Nanobody substitutions at the interface with the chaperone Tir

The target is the bacterial molecular chaperone Tir: MSEYFNRVKDYLMDLEYRIVTEDAAEELVVIEKEEDGISNVVIDCEDSIVIIEGLLFEMNAGSADIFKSLLMKNREVVHGAFALDETGKRVIFRDTLQLENLDLNELEASLNSLKLVLSEYSAELIEFSKA

The starting nanobody is: DVQLVESGGGLVQPGGSLRLSCAASGFTFSNYIMGWFRQAPGKEREFIGAITANLGAAYYEVSEKGRFTISRDNSKNTLYLQMNSLRPEDTAVYYCAAILIWRDPSRPAYWGQGTLVTVSS

The predicted pose of the binder on its target:
């Protein structure tokens, strides 16, 4: 497993992401690339997958219209999706990739999808965070 | 050398307003989720709210809904807390914090020294 984790870290550095912190015991890093609007993104190697998660905003209670909008947007998101975390309050970007067949291009595509989500939807997501 | 320096605390009457600032240095401010915490006498430190790095989207502990506004100015490396309709229960030392891992906001990477807010008639 640490061999896969090291490969993921090598790919992240090849893609010019900065690893802000590492938890080797959990096989987890936090990454940034300010020029792409990427910050505080968790890359977490678990069992047979790598999990990519970025916090977008916290949902205020009772906003069914926002849930519907996010679900509809998921059809337009190329890789990954909008999701709620286990608290039911935090709206995140989440993608999962197989570690066994992971290559640089697949990791890059997932992170580029997040970049596009932020650039395309930022104003609307900010409005959702106020509701 | 990392520093988070809060300012703007003081004595205010109930119903009043106060704006706190947190000046940051020694790290890349724009890359961190920034948060506000407070600790009232005899109580545990509690989370007030935070503002994301990616979108600059603020979120709050439910009990503070509508009275507090968090904002940031990345060009000045400064975090703000606007507090309105203050109550005696808001009396506390207020801390800013830089959150390293958003999944676990209870253990920020960096803490400020705190600024005292006293709400009293």
């Amino acid at each position: 497993m640490s061999e896969y984790f090291n490969r993921v870290k090598d790919y992240l550095m090849d893609l010019e992401y900065r690893i802000v912190t590492e938890d080797a015991a959990e096989e987890l890093v936090v990454i940034e690339k300010e020029e792409d609007g990427i910050s505080n993104v968790v890359i977490d190697c678990e069992d047979s997958i790598v999990i990519i998660e970025g916090l977008l905003f916290e949902m205020n209670a009772g906003s069914a219209d926002i849930f519907k909008s996010l679900l509809m947007k998921n059809r337009e998101v190329v890789h990954g999706a909008f999701a709620l975390d286990e608290t039911g309050k935090r709206v995140i970007f989440r993608d999962t990739l197989q570690l066994e067949n992971l290559d640089l291009n697949e990791l890059e595509a997932s992170l580029n999808s997040l970049k596009l989500v932020l650039s395309e939807y930022s104003a609307e997501l900010i409005e959702f965070s106020k509701a | 050398d990392v520093q988070l320096v809060e300012s703007g605390g003081g004595l205010v009457q109930p119903g009043g307003s106060l704006r706190l600032s947190c000046a940051a240095s020694g790290f890349t401010f724009s890359n961190y989720i920034m948060g506000w915490f407070r600790q009232a006498p005899g109580k545990e430190r509690e989370f007030i709210g935070a503002i994301t790095a990616n979108l600059g989207a603020a979120y709050y502990e439910v009990s503070e809904k509508g009275r507090f506004t968090i904002s940031r100015d990345n060009s000045k490396n400064t975090l703000y807390l606007q507090m309105n309709s203050l109550r005696p229960e808001d009396t506390a030392v207020y801390y800013c914090a830089a959150i390293l891992i958003w999944r676990d906001p209870s253990r920020p990477a960096y803490w400020g020294q705190g600024t005292l807010v006293t709400v009293s008639s």

All structures and outcomes here are computed predictions, and none has been measured.

The first round makes I33Y in CDR1 and R103G in CDR3 (numbering runs sequentially along each chain), and the pair is expected to hurt badly. In the starting nanobody, I33 rests against target N40 and hydrogen bonds to it through the backbone, while R103 lies on target V42 and forms salt bridges with target D44 and E53. Glycine can do neither of arginine's jobs, but the variant cannot be placed reliably on Tir, so the cause is uncertain. The start remains the working design.

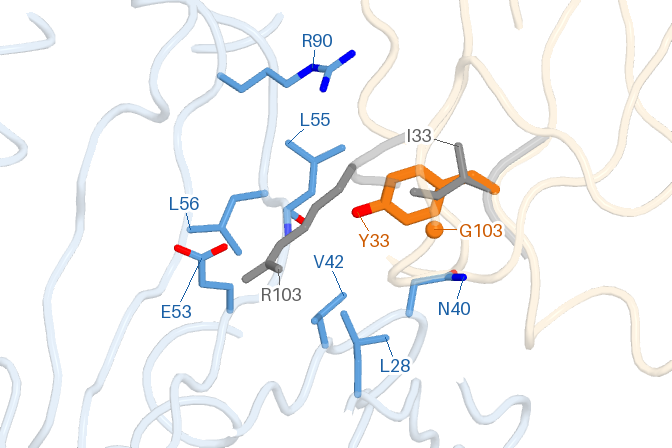
I33Y and R103G laid onto the earlier pose near target N40, V42 and E53, with old side chains gray, new ones orange and target residues blue. Each close-up shows one of several predicted models, with close polar atoms joined by dashes; the text counts only contacts that most of the models share.

Next come N31T and, in CDR2, N54Y, which together are expected to help. Threonine keeps the hydrogen bond and packing with target E32 and also reaches target E34. Where N54 only grazed the surface, tyrosine settles against target G37 and L118. The backbone bond from I33 to target N40 gives way to bonds from binder I99 and W102. Either substitution could be responsible, and both enter the working design.

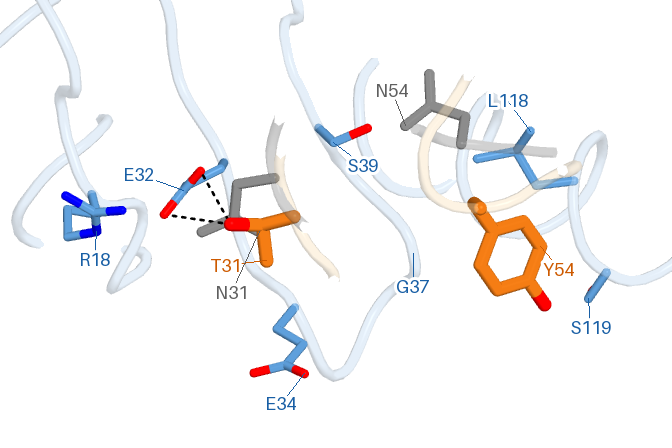
N31T and N54Y beside target E32, E34, G37 and L118.

With T31S and Y54N, little change is expected. Serine holds on to target E32 but lets go of E34, and the restored asparagine now hydrogen bonds to target S39 while touching L118. This suggests that binder position 54 can manage without a ring. The working design keeps T31 and Y54.

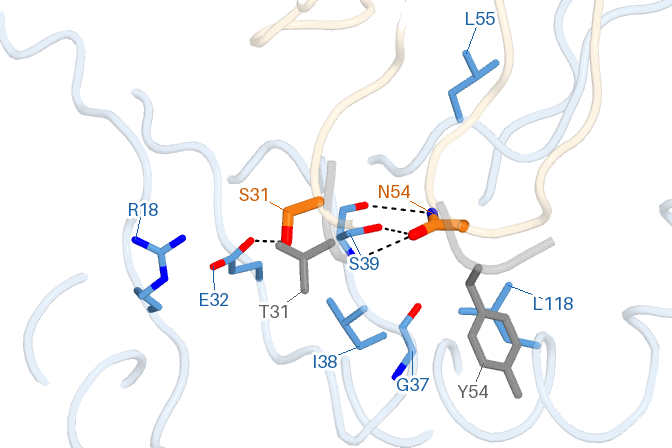
T31S and Y54N with target E32, G37, S39 and L118.

Round four pairs T31I with I101N and is expected to help. Isoleucine gives up the hydrogen bond to target E32, lying instead against target E34 and S39, with a backbone bond to the latter. N101 keeps its predecessor's contact with target V30 but loses target T21. Nearby, binder T28 replaces S30 as the hydrogen bond partner of target E34, and I33 regains its backbone bond to target N40. The benefit cannot be assigned to one substitution, and both are carried forward.

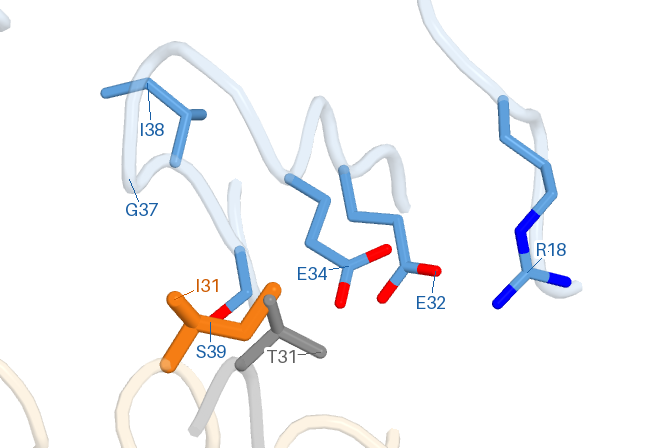
T31I among target E32, E34 and S39.

T52Y with N101L is expected to hurt a great deal. In the working design, T52 sits against target L55 and N101 against target V30. The variant has no dependable pose from which to read new contacts. A tyrosine may be too large for the threonine's place, though the leucine could also be at fault. Neither is kept.

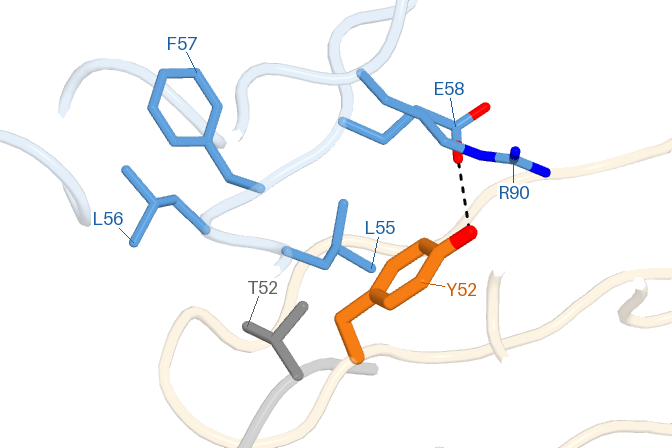
T52Y near target L55, F57 and E58.

The sixth round combines I33F with Y54N, and this is expected to help greatly. I33 contacted only target N40, whereas phenylalanine spans target N40 and L55, plausibly covering a hydrophobic surface that the shorter side chain cannot reach. N54 gives up tyrosine's packing on target G37 and L118 and its bond to the G37 backbone. CDR1 loses some hydrogen bonds, but the backbone of framework residue Y60 now bonds to target E58 and R90, and that of binder W102 to target N40. This variant becomes the working design.

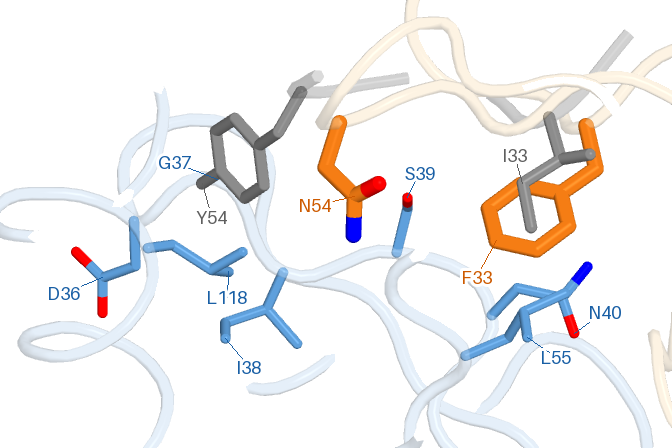
I33F and Y54N with target G37, N40, L55 and L118.

Making T52D and Y59T together is expected to hurt severely. Both original residues lean on target L55, and Y59 also lies along target E58. The aspartate brings a negative charge close to that glutamate, while T59 finds no lasting contact. The nanobody shifts, separating F33 from target N40 and binder L55 from target L56. Repulsion and lost packing probably both contribute, and the working design stands.

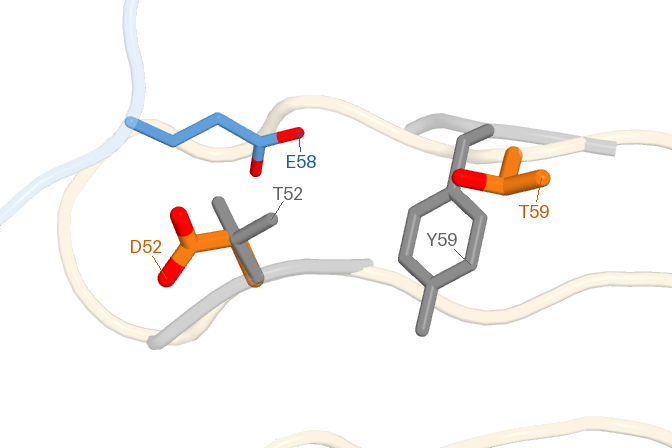
T52D and Y59T near target E58, with the old binder laid onto the new pose.

Round eight, Y32W with Y59A, is expected to hurt. Tryptophan reaches target V20, where binder Y32 had no stable partner. Alanine, however, loses the tyrosine's packing on target L55 and scarcely meets E58. The backbone bonds of binder Y60 disappear too, as does the contact of binder A57 with target F57. The likeliest reading is that the ring at 59 supports this whole stretch, and the pair is dropped.

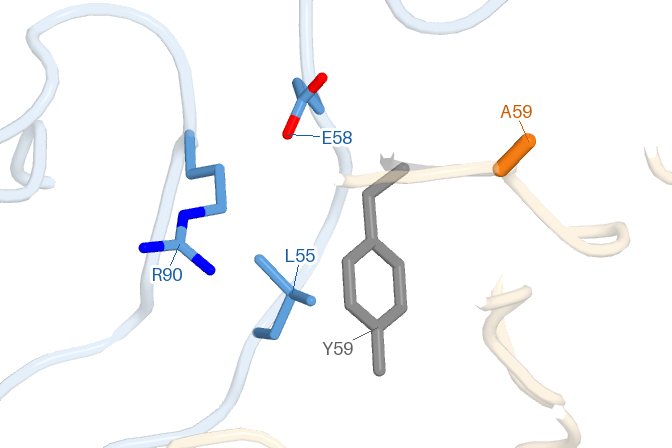
Y59A beside target L55, E58 and R90.

In CDR3, the substitutions L100R and D104P are expected to hurt. Arginine rests on target T21 as leucine did, and proline just brushes target R90, where the aspartate had no steady contact. The variant even gains contacts elsewhere, so the interface does not explain the result. The working design retains L100 and D104.

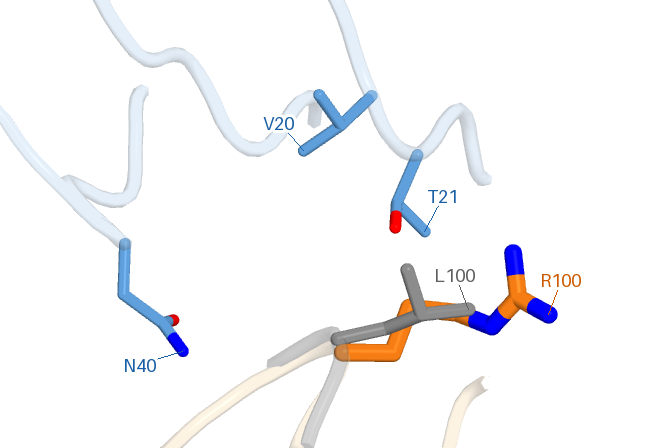
L100R with target V20, T21 and N40.

The tenth round brings L100W and R103L, a combination expected to hurt. Tryptophan keeps target T21 and adds packing on target V20 and a backbone bond to N40. Leucine at 103 still touches target V42 but cannot replace arginine's salt bridges to target D44 and E53. Leaving those acids unpaired probably outweighs the additions, which include a salt bridge from binder E61 to target R90. Neither substitution is adopted.

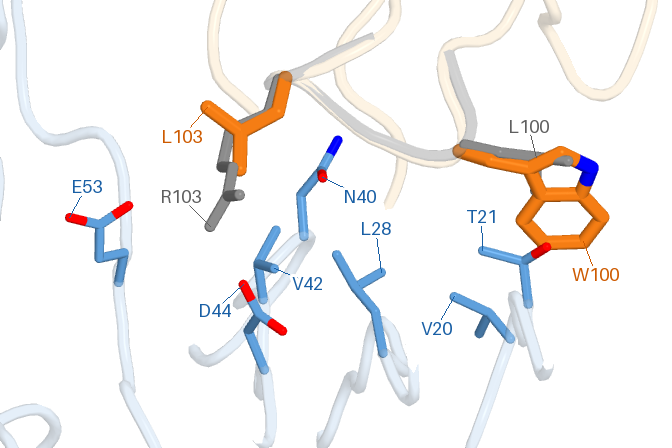
L100W and R103L among target V20, T21, V42, D44 and E53.

T28R with N54V is expected to make no real difference. T28 hardly reached target E34, whereas arginine forms salt bridges with target E32 and E34. It also approaches the positive charge of target R18, which may offset them. Valine turns the glancing contact of N54 into packing on target G37, again with no net benefit for the pair. The working design is unchanged.

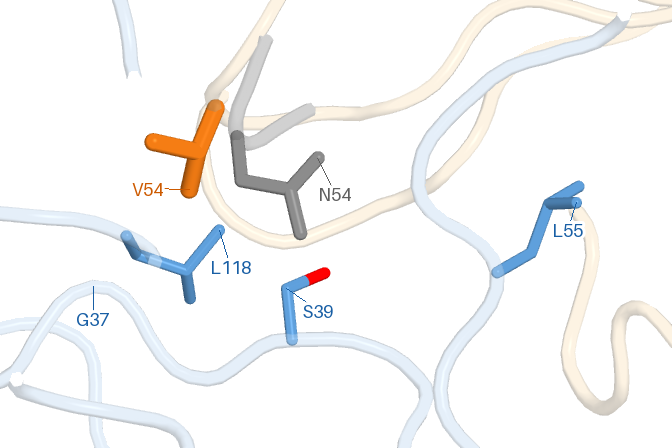
N54V near target G37, S39 and L118.

Round twelve introduces I31R and I99T and is expected to hurt heavily. Beforehand, I31 lies against target E34 and the backbone of I99 bonds to target N40; afterwards, no trustworthy pose emerges. Arginine might be uncomfortable near target R18, or threonine might alter how CDR3 sits, but both ideas are conjecture. The two isoleucines stay.

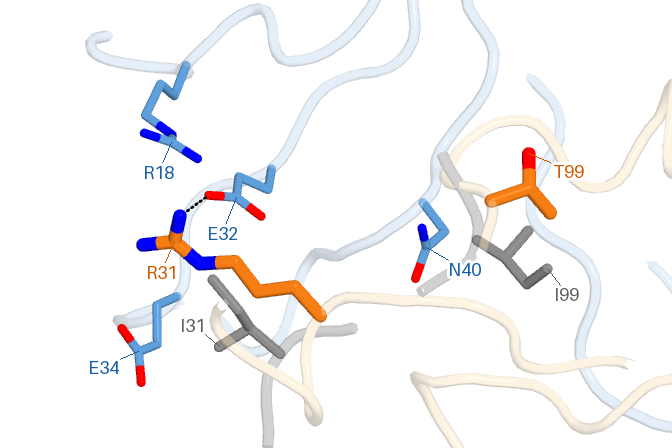
I31R and I99T with target R18, E32, E34 and N40.

The pairing of F33Y and N101S is expected to hurt. Tyrosine stays on target N40 but trades phenylalanine's packing against target L55 for a hydrogen bond to that residue's backbone. Serine falls almost out of reach of target V30, which N101 touched, and binder I99 loses its bond to target N40. The new polar contact apparently does not repay these losses, so F33 and N101 remain.

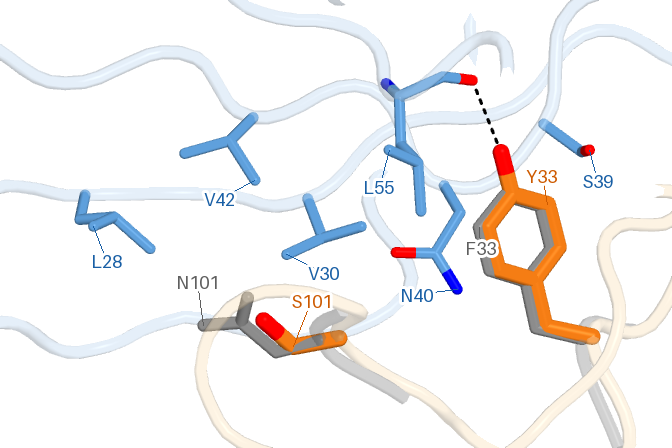
F33Y and N101S beside target V30, N40 and L55.

In round fourteen, I31T and F33E are expected to hurt greatly. T31 keeps target E34 and recovers the hydrogen bond to target E32 that it made in an earlier working design. Glutamate only skims target N40 and L55, where the phenyl ring was packed, and binder Y60 loses its backbone bonds. Suspicion falls mainly on position 33, since a carboxylate is a poor partner for leucine. The variant is set aside.

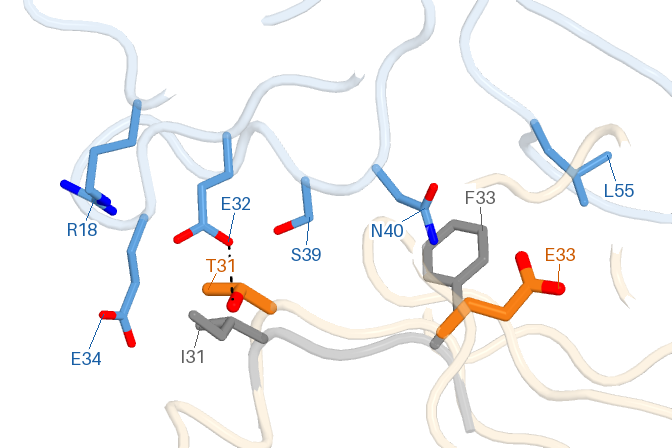
I31T and F33E among target E32, E34, N40 and L55.

F33I together with N54Q is expected to hurt badly. Isoleucine keeps target N40 but no longer reaches target L55, and the backbone bonds of binder Y60 vanish again. Glutamine fits against target G37 and L118 more fully than asparagine did, without rescuing the variant. Because position 54 has varied in other rounds with little effect, the missing phenylalanine is the more likely cause. Neither substitution is kept.

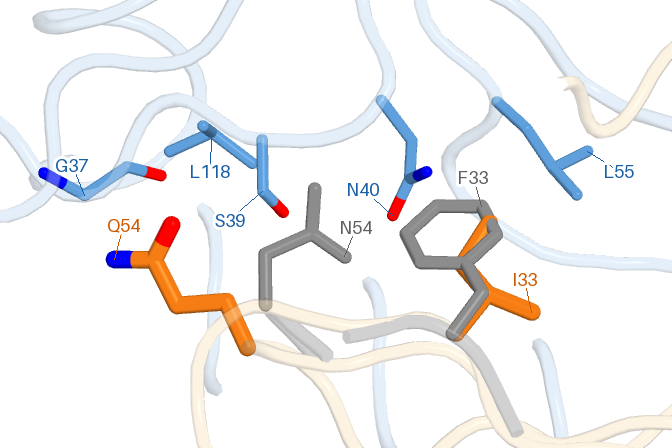
F33I and N54Q with target G37, N40, L55 and L118.

The best design of the series is the working design from round six, which differs from the start by N31I, I33F and I101N. Together these are expected to help greatly, and the interface is predicted with confidence. Its sequence is: DVQLVESGGGLVQPGGSLRLSCAASGFTFSIYFMGWFRQAPGKEREFIGAITANLGAAYYEVSEKGRFTISRDNSKNTLYLQMNSLRPEDTAVYYCAAILNWRDPSRPAYWGQGTLVTVSS

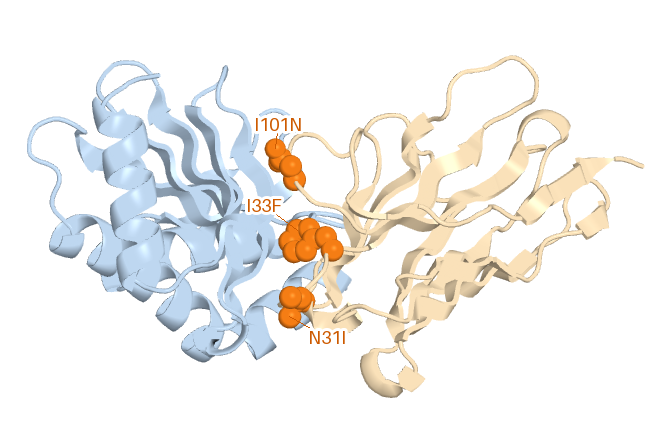
The whole final complex, with Tir pale blue, the nanobody pale orange and the side chains of N31I, I33F and I101N as orange spheres.

The predictions favor a binder that surrounds target L55 with phenylalanine at 33, a compact neutral threonine at 52 and a tyrosine ring at 59, while the binder's own L55 lies against target L56 and the helix bearing S122, L125 and I126. In CDR3, the favored design sets the large aromatic W102 across target N40, V42, E53, G54, L55 and I92, and the positive R103 against target D44 and E53. Backbone hydrogen bonds tie binder I99 and W102 to target N40, and binder Y60 to target E58 and R90. Isoleucine at 31 and asparagine at 101 are favored as a pair, while binder positions 28 and 54 appear more permissive.

Since the substitutions came in pairs, the cautions are inferences. The predictions argue against a smaller, charged or hydroxyl-bearing residue at binder position 33, bulk or negative charge at 52, a short side chain at 59, and loss of the charge at 103. Variants carrying arginine at 31 or 100 also fare poorly. Extra contacts at the rim are not expected to make up for uncovering target L55 or leaving target D44 and E53 without a partner.